Biochemist: This site mixes greasy and aromatic side chains with charged loops. How does a binder cover the first without stranding the second away from water?

Structural biologist: That is the problem posed by our target, a carboxypeptidase regulatory-like domain-containing protein from Bythopirellula. All structures and binding effects here are computed, and only experiments could confirm them.

Biochemist: The target sequence is: MVAAILTASCGGCGSSDRSVVTGHVIRADGSPLALARVIAVSSDGDKTAYASTDTDGSYEITLGSEARGIPPGTYSVYLIEDRGVEEGKMKRTIAKKYTDPNTSGLSIDVVAGESKVFDITTDPP

The starting binder, a nanobody, is: QVQLQESGGGLVQAGGSLRLSCAASGNTFQFYTIGWYRQAPGKEREFVAAISPSGRTKYADSVKGRFTISRDNAKNTVYLQMNSLKPEDTAVYYCASLDNDYWGQGTQVTVSS

Modelled complex:
């Protein structure tokens, strides 16, 4: 049958080396950080993966593609709140350092075939 | 570090229109709240408009109904459409990434009476 090569598929074809990264983002007082972006930038700068946090602070990072997970590598992680503007200024509920991958202090090492849970507890502003 | 570049300023007669652009480098622009501010000579810098990553907008009362902020994340660009311009709109206009406090160099808008 000719289709043996054409039907030999992996789950997600070519994506078996990706790793699922999930977690929760929680403020220092224990409240969840909802409606925020968790952003992971690869060390070579060519990949940006991200998630939005749910009402309980949970997230699953993707490259915004159809496939789950992200490729192996080292990622710098940072957080951006979507809290709007009051009196011409951004209102923060977590420390400003988290808004820049170079100051956040957050990183993950993603290894092929190794799912990760990456929980974040943030410092107050 | 995000870098922001304003363009589209110039001289226009009262009642006219201009469209300002704020372009950013990189592919992370979509995650930031971008604001427009302006500063006239001898005055403090004032808020004009902002747009969140999800597209929620806020305007200063002085520009509501005349100015519209929008974003095109595919082009890493935020726009400020300015209609029904008045001489009091004359200022240097700045865009800023409010999450991490990065600012552009500014673009001059001059509205003649």

Structural biologist: Numbering runs sequentially along each chain, with no antibody scheme. Each trial edits the binder and is compared with the reference, the best design so far.

Biochemist: Would T28P, Q30F and L98I give a firmer hold than the start?

Structural biologist: No, a much looser one is predicted. In CDR1, Pro28 and Phe30 settle against the target's Thr48 and Tyr50. But in CDR3, Ile98 gives up leucine's contact with the target's Met90, as does the binder's Thr33. The losses at that loop may outweigh the added packing.

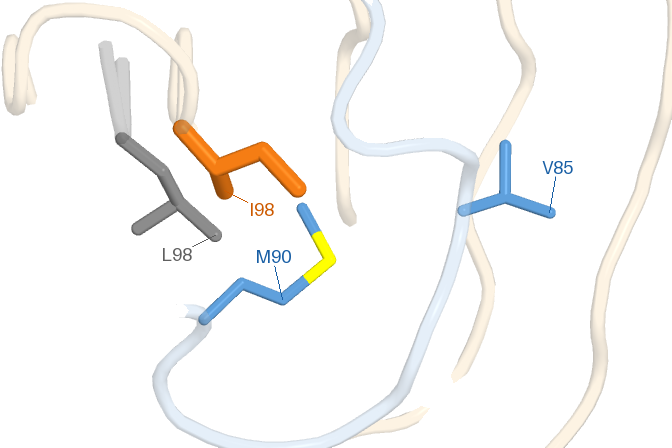
L98I beside target Val85 and Met90, with the old side chain gray, the new one orange and target residues blue. These views use one predicted model apiece and draw its polar contacts as dashes; the text counts only contacts that most of the models share.

Biochemist: Are F31M, Y32L and R56L likely to reinforce the interaction?

Structural biologist: No, they are predicted to undermine it. The binder's Phe31 spans the target's Arg37, Ile39, Thr48 and Tyr50, whereas methionine reaches only Ile39 and Tyr50. Leu32 keeps the target's Ile80 but loses Tyr78, and Leu56 in CDR2 abandons the salt bridge to the target's Asp82. Broad rings probably cover these strands better.

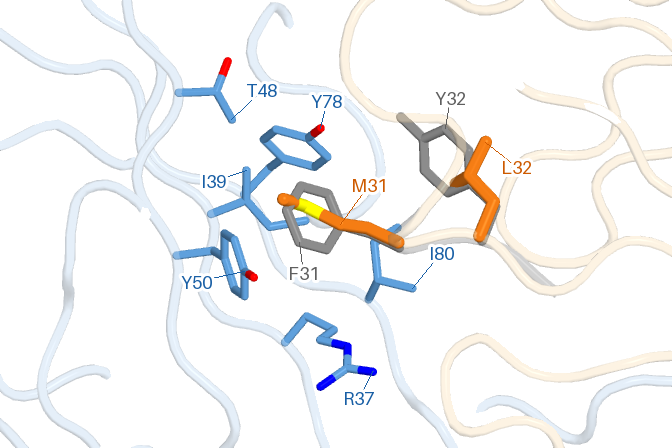
F31M and Y32L with target Arg37, Ile39, Tyr50, Tyr78 and Ile80.

Biochemist: What's the verdict on T28I with Y32I?

Structural biologist: Unfavorable: far weaker predicted binding, with no reliable placement of the binder. Its Thr28 only grazes the target, while its Tyr32 rests on the target's Tyr78 and Ile80, so I suspect the missing ring.

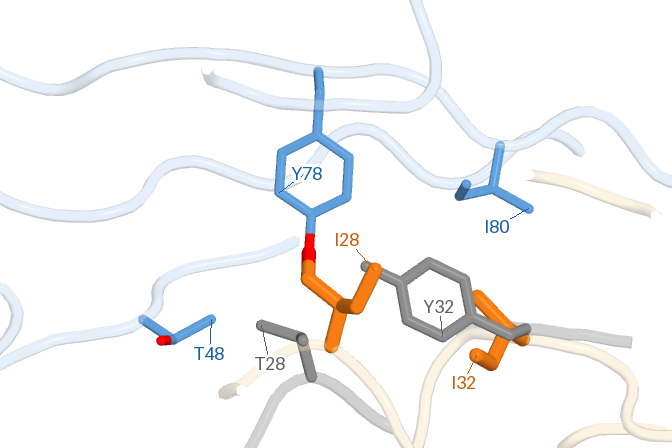
T28I and Y32I near target Thr48, Tyr78 and Ile80.

Biochemist: How do F31I and Y32K change binding?

Structural biologist: They erode it severely in the prediction, and the complex is too uncertain to read. Both rings go, and lysine would bring a charge toward the target's nonpolar Ile80, plausibly at a cost in lost hydration.

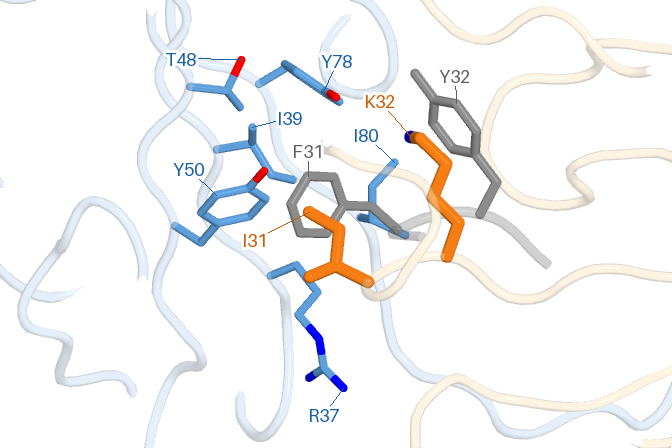
F31I and Y32K with target Ile39, Tyr50, Tyr78 and Ile80.

Biochemist: Judge T33N with I34T. Does binding drop?

Structural biologist: No, predicted binding climbs, and this becomes the reference. Like threonine, Asn33 lies against the target's Met90, but its amide also hydrogen-bonds to the backbone of Glu81 and Gly84. The binder's Ser52 and Ser54 gain bonds to the target's Asp82, while its Tyr102 lets go of the target's Asp100. Satisfying exposed loop backbone is a likely benefit, although Thr34, which makes no steady contact, could help indirectly.

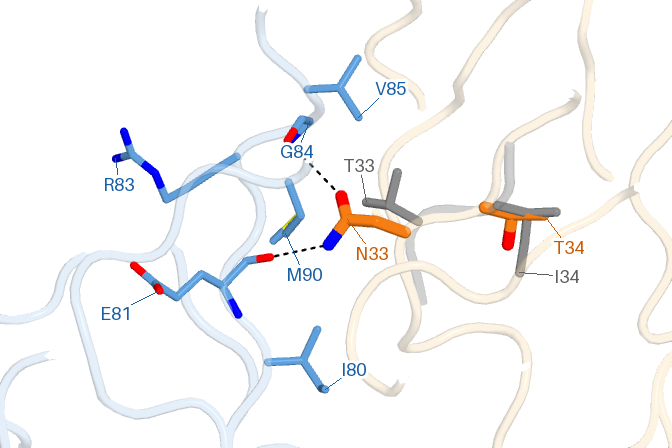
T33N and I34T near target Glu81, Gly84 and Met90.

Biochemist: Would N33F and R56H tighten the grip?

Structural biologist: No, the modelled grip is far weaker, with no dependable binding geometry. Phenylalanine cannot supply the amide's bonds to the target backbone and may crowd the loop. Histidine is shorter than arginine and mostly neutral, so it is unlikely to keep the salt bridge with the target's Asp82.

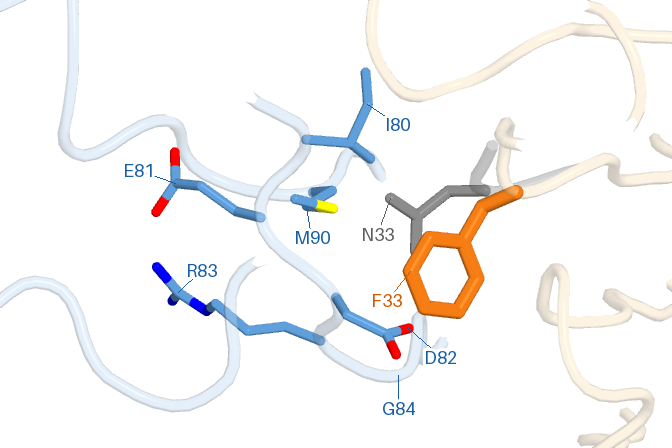
N33F beside target Glu81, Gly84 and Met90.

Biochemist: Should N33R, L98I and D99E strengthen the interaction?

Structural biologist: No, they are expected to weaken it greatly, and no convincing complex emerges. In the reference, the binder's Asp99 nestles against the target's Ile80 and Thr99, its backbone bonding to Arg92 and Thr99. Longer side chains at binder positions 33 and 99 may not fit.

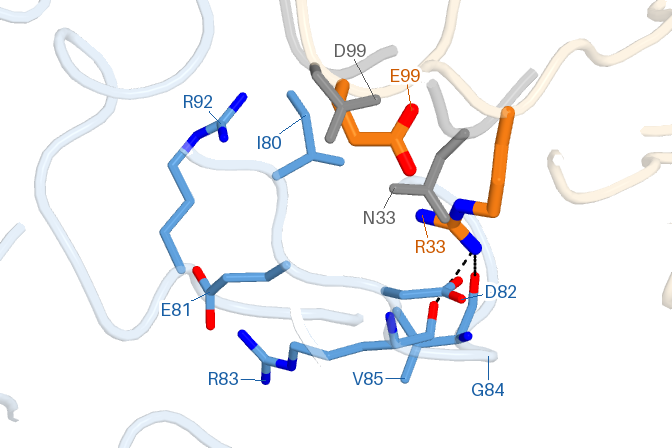
D99E and N33R among target Ile80, Glu81, Asp82 and Arg92.

Biochemist: Where do Y32H and D101G leave us?

Structural biologist: With no real change in predicted binding, so the reference stays. His32 still leans on the target's Ile80 and hydrogen-bonds to Tyr78, suggesting another polar ring can serve. Gly101 forfeits the salt bridge to the target's Lys96, which is either worth little or offset by the histidine.

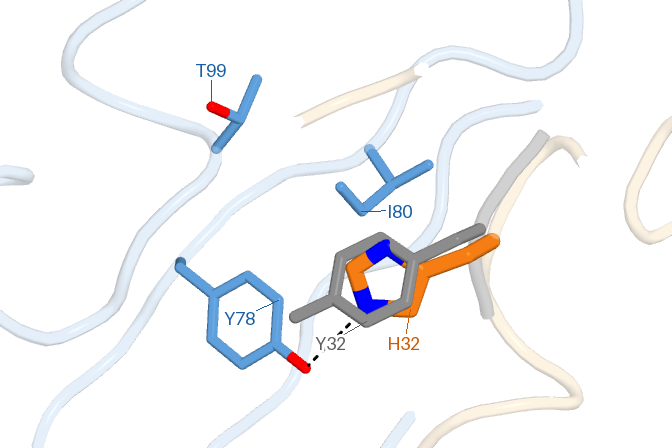
Y32H with target Tyr78, Ile80 and Thr99.

Biochemist: What do S52T and L98Y do to binding?

Structural biologist: They cut it sharply in the prediction, leaving the binder's position unresolved. Threonine's extra methyl might disturb the serine's bond to the target's Asp82. The binder's Leu98 only brushes the target's Val85, Met90 and Arg92, but that need not mean a tyrosine has room.

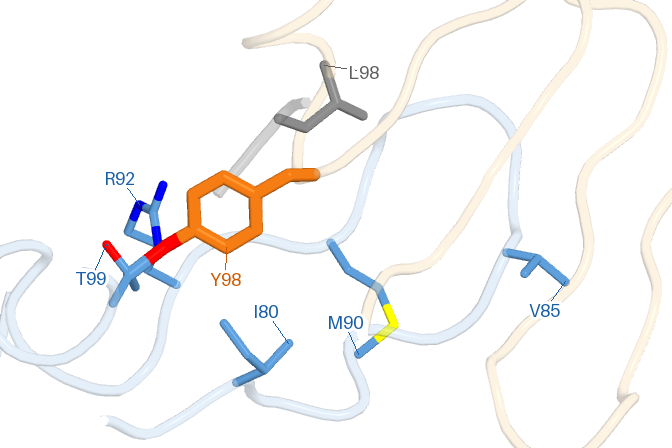
L98Y near target Val85, Met90 and Arg92.

Biochemist: Does binding fall with F29V, R56N and T57L?

Structural biologist: No, it is predicted to rise, and these edits are carried forward. Asn56 surrenders the salt bridge to the target's Asp82, so that bridge is dispensable here, and neither Val29 nor Leu57 makes steady contact. The gains lie elsewhere: the binder's Gln30 bonds to the target's Tyr50, Tyr32 to the target's Thr99 backbone, and Pro53 meets the target's Arg37. The loops may settle differently, but the edited residues' own contacts don't explain the improvement.

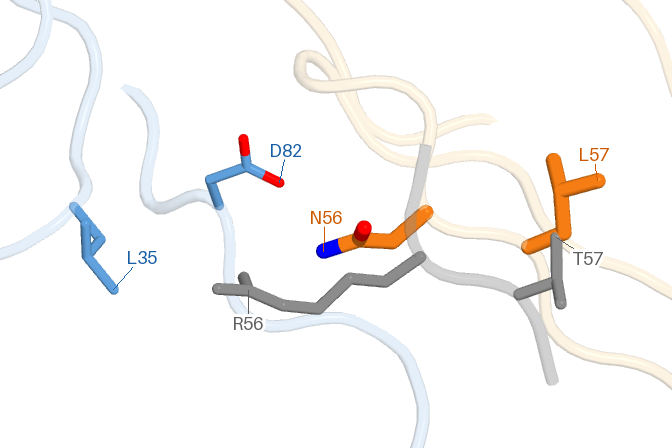
R56N and T57L with target Leu35 and Asp82.

Biochemist: Would the binder hold more firmly with Q30E, G55E and N100R?

Structural biologist: Yes, more firmly by prediction, making this the reference. The binder's Asn100 hardly reaches the target, whereas Arg100 lies along the target's Thr99 and Asp100 and forms a salt bridge with that aspartate. Glu30 loses the bond to the target's Tyr50, and Glu55 has no steady partner. Arginine's reach and charge are the likeliest explanation, though it is not tested alone.

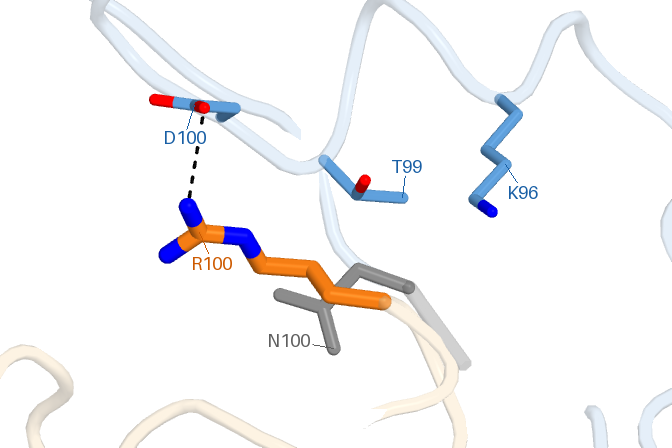
N100R beside target Lys96, Thr99 and Asp100.

Biochemist: Are Y32T, L98R and D99E likely to shore up the interaction?

Structural biologist: No, they are predicted to undermine it badly, and the binder sits differently. Thr32 loses the tyrosine's contacts, Arg98 moves from the target's Val85 to Ile80 and Thr99, and Glu99 lands near the target's Asp82. Repulsion between those carboxylates may compound the loss of the ring.

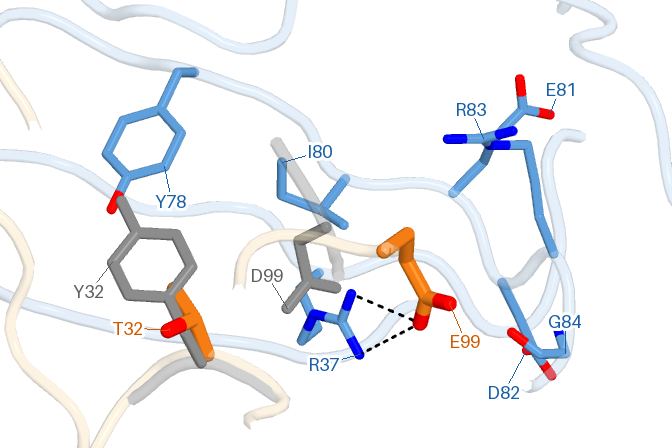
D99E and Y32T near target Tyr78, Ile80 and Asp82, with the old binder laid onto the new pose.

Biochemist: And the verdict on S52A, S54G and L98H?

Structural biologist: Unfavorable, with much weaker computed binding. Both serine hydroxyls disappear, along with their bonds to the target's Asp82, and His98 leaves the target's Val85. The binder shifts, and its framework Arg45 pairs with the target's Glu87, apparently a poor trade for hydrogen bonds around the aspartate.

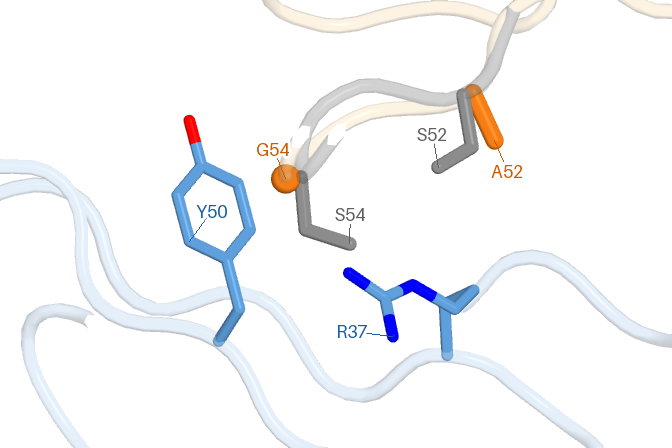
S54G and S52A with target Arg37 and Tyr50, the old binder laid onto the new pose.

Biochemist: How does binding respond to L98M and D99F?

Structural biologist: It is predicted to suffer heavily, and no trustworthy arrangement appears. The binder's Asp99 touches the target's greasy Ile80, but a phenyl ring may be too bulky there, or may distort the backbone that bonds to the target's Arg92. Methionine's share is unknown.

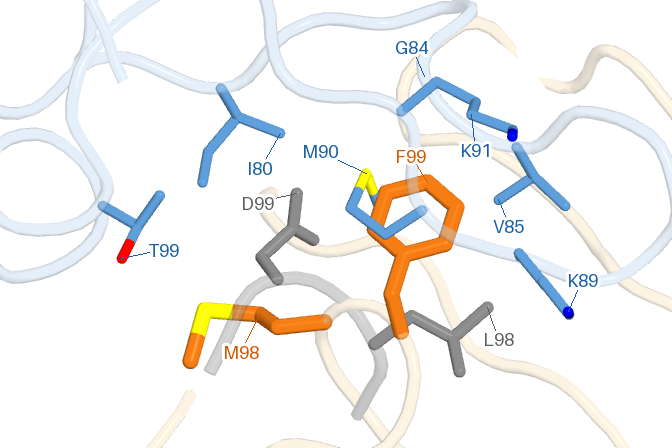
D99F and L98M near target Ile80, Val85 and Met90, with the variant laid onto the earlier design's pose.

Biochemist: Judge P53D, D99L and R100Y. Does binding drop?

Structural biologist: Yes, steeply in the prediction, with the docking left uncertain. The binder's Pro53 fits against the target's Arg37, Ile80 and Asp82, so aspartate would put acid beside acid. Leu99 makes a polar position greasy, and Tyr100 cannot form a salt bridge with the target's Asp100. Any of these could be responsible.

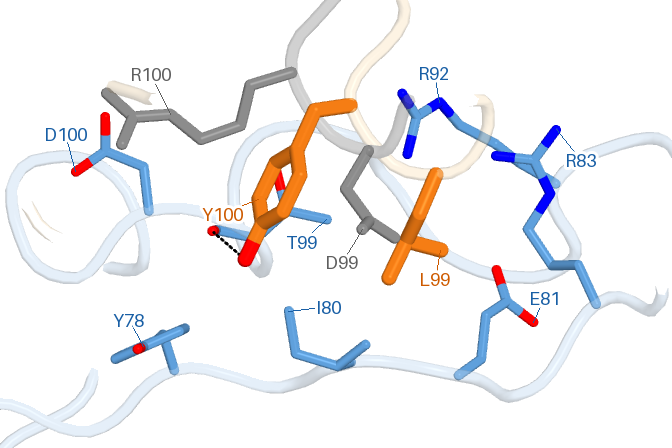
D99L and R100Y with target Ile80, Arg92, Thr99 and Asp100.

Biochemist: Would Y32F, N33T and R100N give a firmer hold?

Structural biologist: No, the expected hold is much weaker. Phe32 still covers the target's Tyr78 and Ile80 but lacks the hydroxyl that bonds to the Thr99 backbone. Thr33 loses the bond to the target's Glu81 backbone, and Asn100 the salt bridge. Since the ring's packing survives, these polar links probably matter collectively.

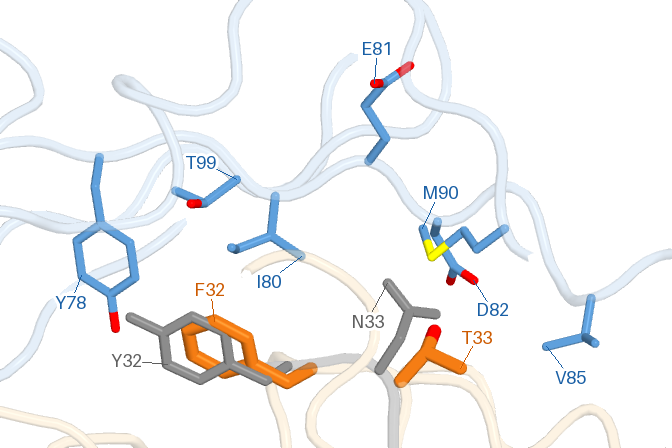
Y32F and N33T near target Tyr78, Ile80, Glu81 and Thr99.

Biochemist: Are N33V, P53V and R100K likely to reinforce binding?

Structural biologist: No, a large loss is predicted. Val33 keeps the target's Met90 but cannot bond to Glu81. Val53 gains a backbone bond to the target's Asp82 but loses proline's packing. Lys100 bonds to the target's Thr99 backbone instead of pairing with Asp100, so positive charge alone may not reproduce arginine's fit.

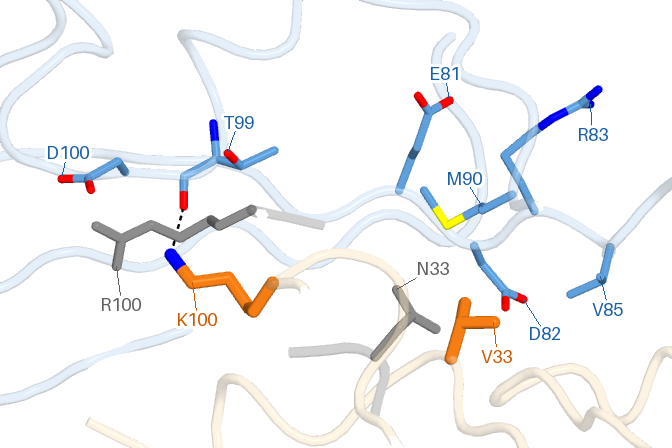
N33V and R100K with target Glu81, Met90, Thr99 and Asp100.

Biochemist: Which design comes out best overall?

Structural biologist: The one combining T33N, I34T, F29V, R56N, T57L, Q30E, G55E and N100R. It is predicted to bind far better than the start, with a confidently modelled interface. Its sequence is: QVQLQESGGGLVQAGGSLRLSCAASGNTVEFYNTGWYRQAPGKEREFVAAISPSENLKYADSVKGRFTISRDNAKNTVYLQMNSLKPEDTAVYYCASLDRDYWGQGTQVTVSS

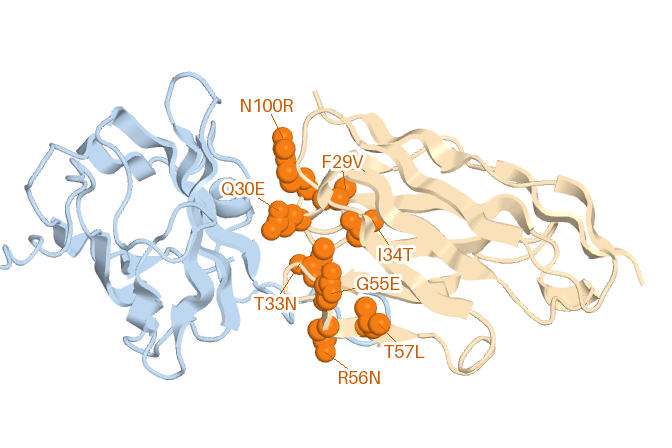
The whole final complex, with the target pale blue, the binder pale orange and side chains that differ from the start as orange spheres.

Biochemist: So what does this target want from a binder?

Structural biologist: The predictions favor rings over its strands: the binder's Phe31 on the target's Ile39, Thr48 and Tyr50, and a polar ring at binder position 32 on Tyr78 and Ile80. For the target's loops, they favor well-placed hydrogen bonding: the binder's Asn33 to the Glu81 backbone, its Ser52 and Ser54 to Asp82, with Pro53 packed between them, and its framework Tyr37 to the Gly88 backbone. In CDR3, they favor Leu98 against the target's Val85, compact Asp99 near its Ile80 and Arg92, and Arg100 reaching its Asp100.

They disfavor removing those rings, making binder position 33 bulky or greasy, replacing the binder's Leu98 or Asp99, and bringing acid near the target's Asp82. Salt bridges from binder positions 56 and 101 look optional. Because every trial combines edits, these preferences for individual positions remain inferences.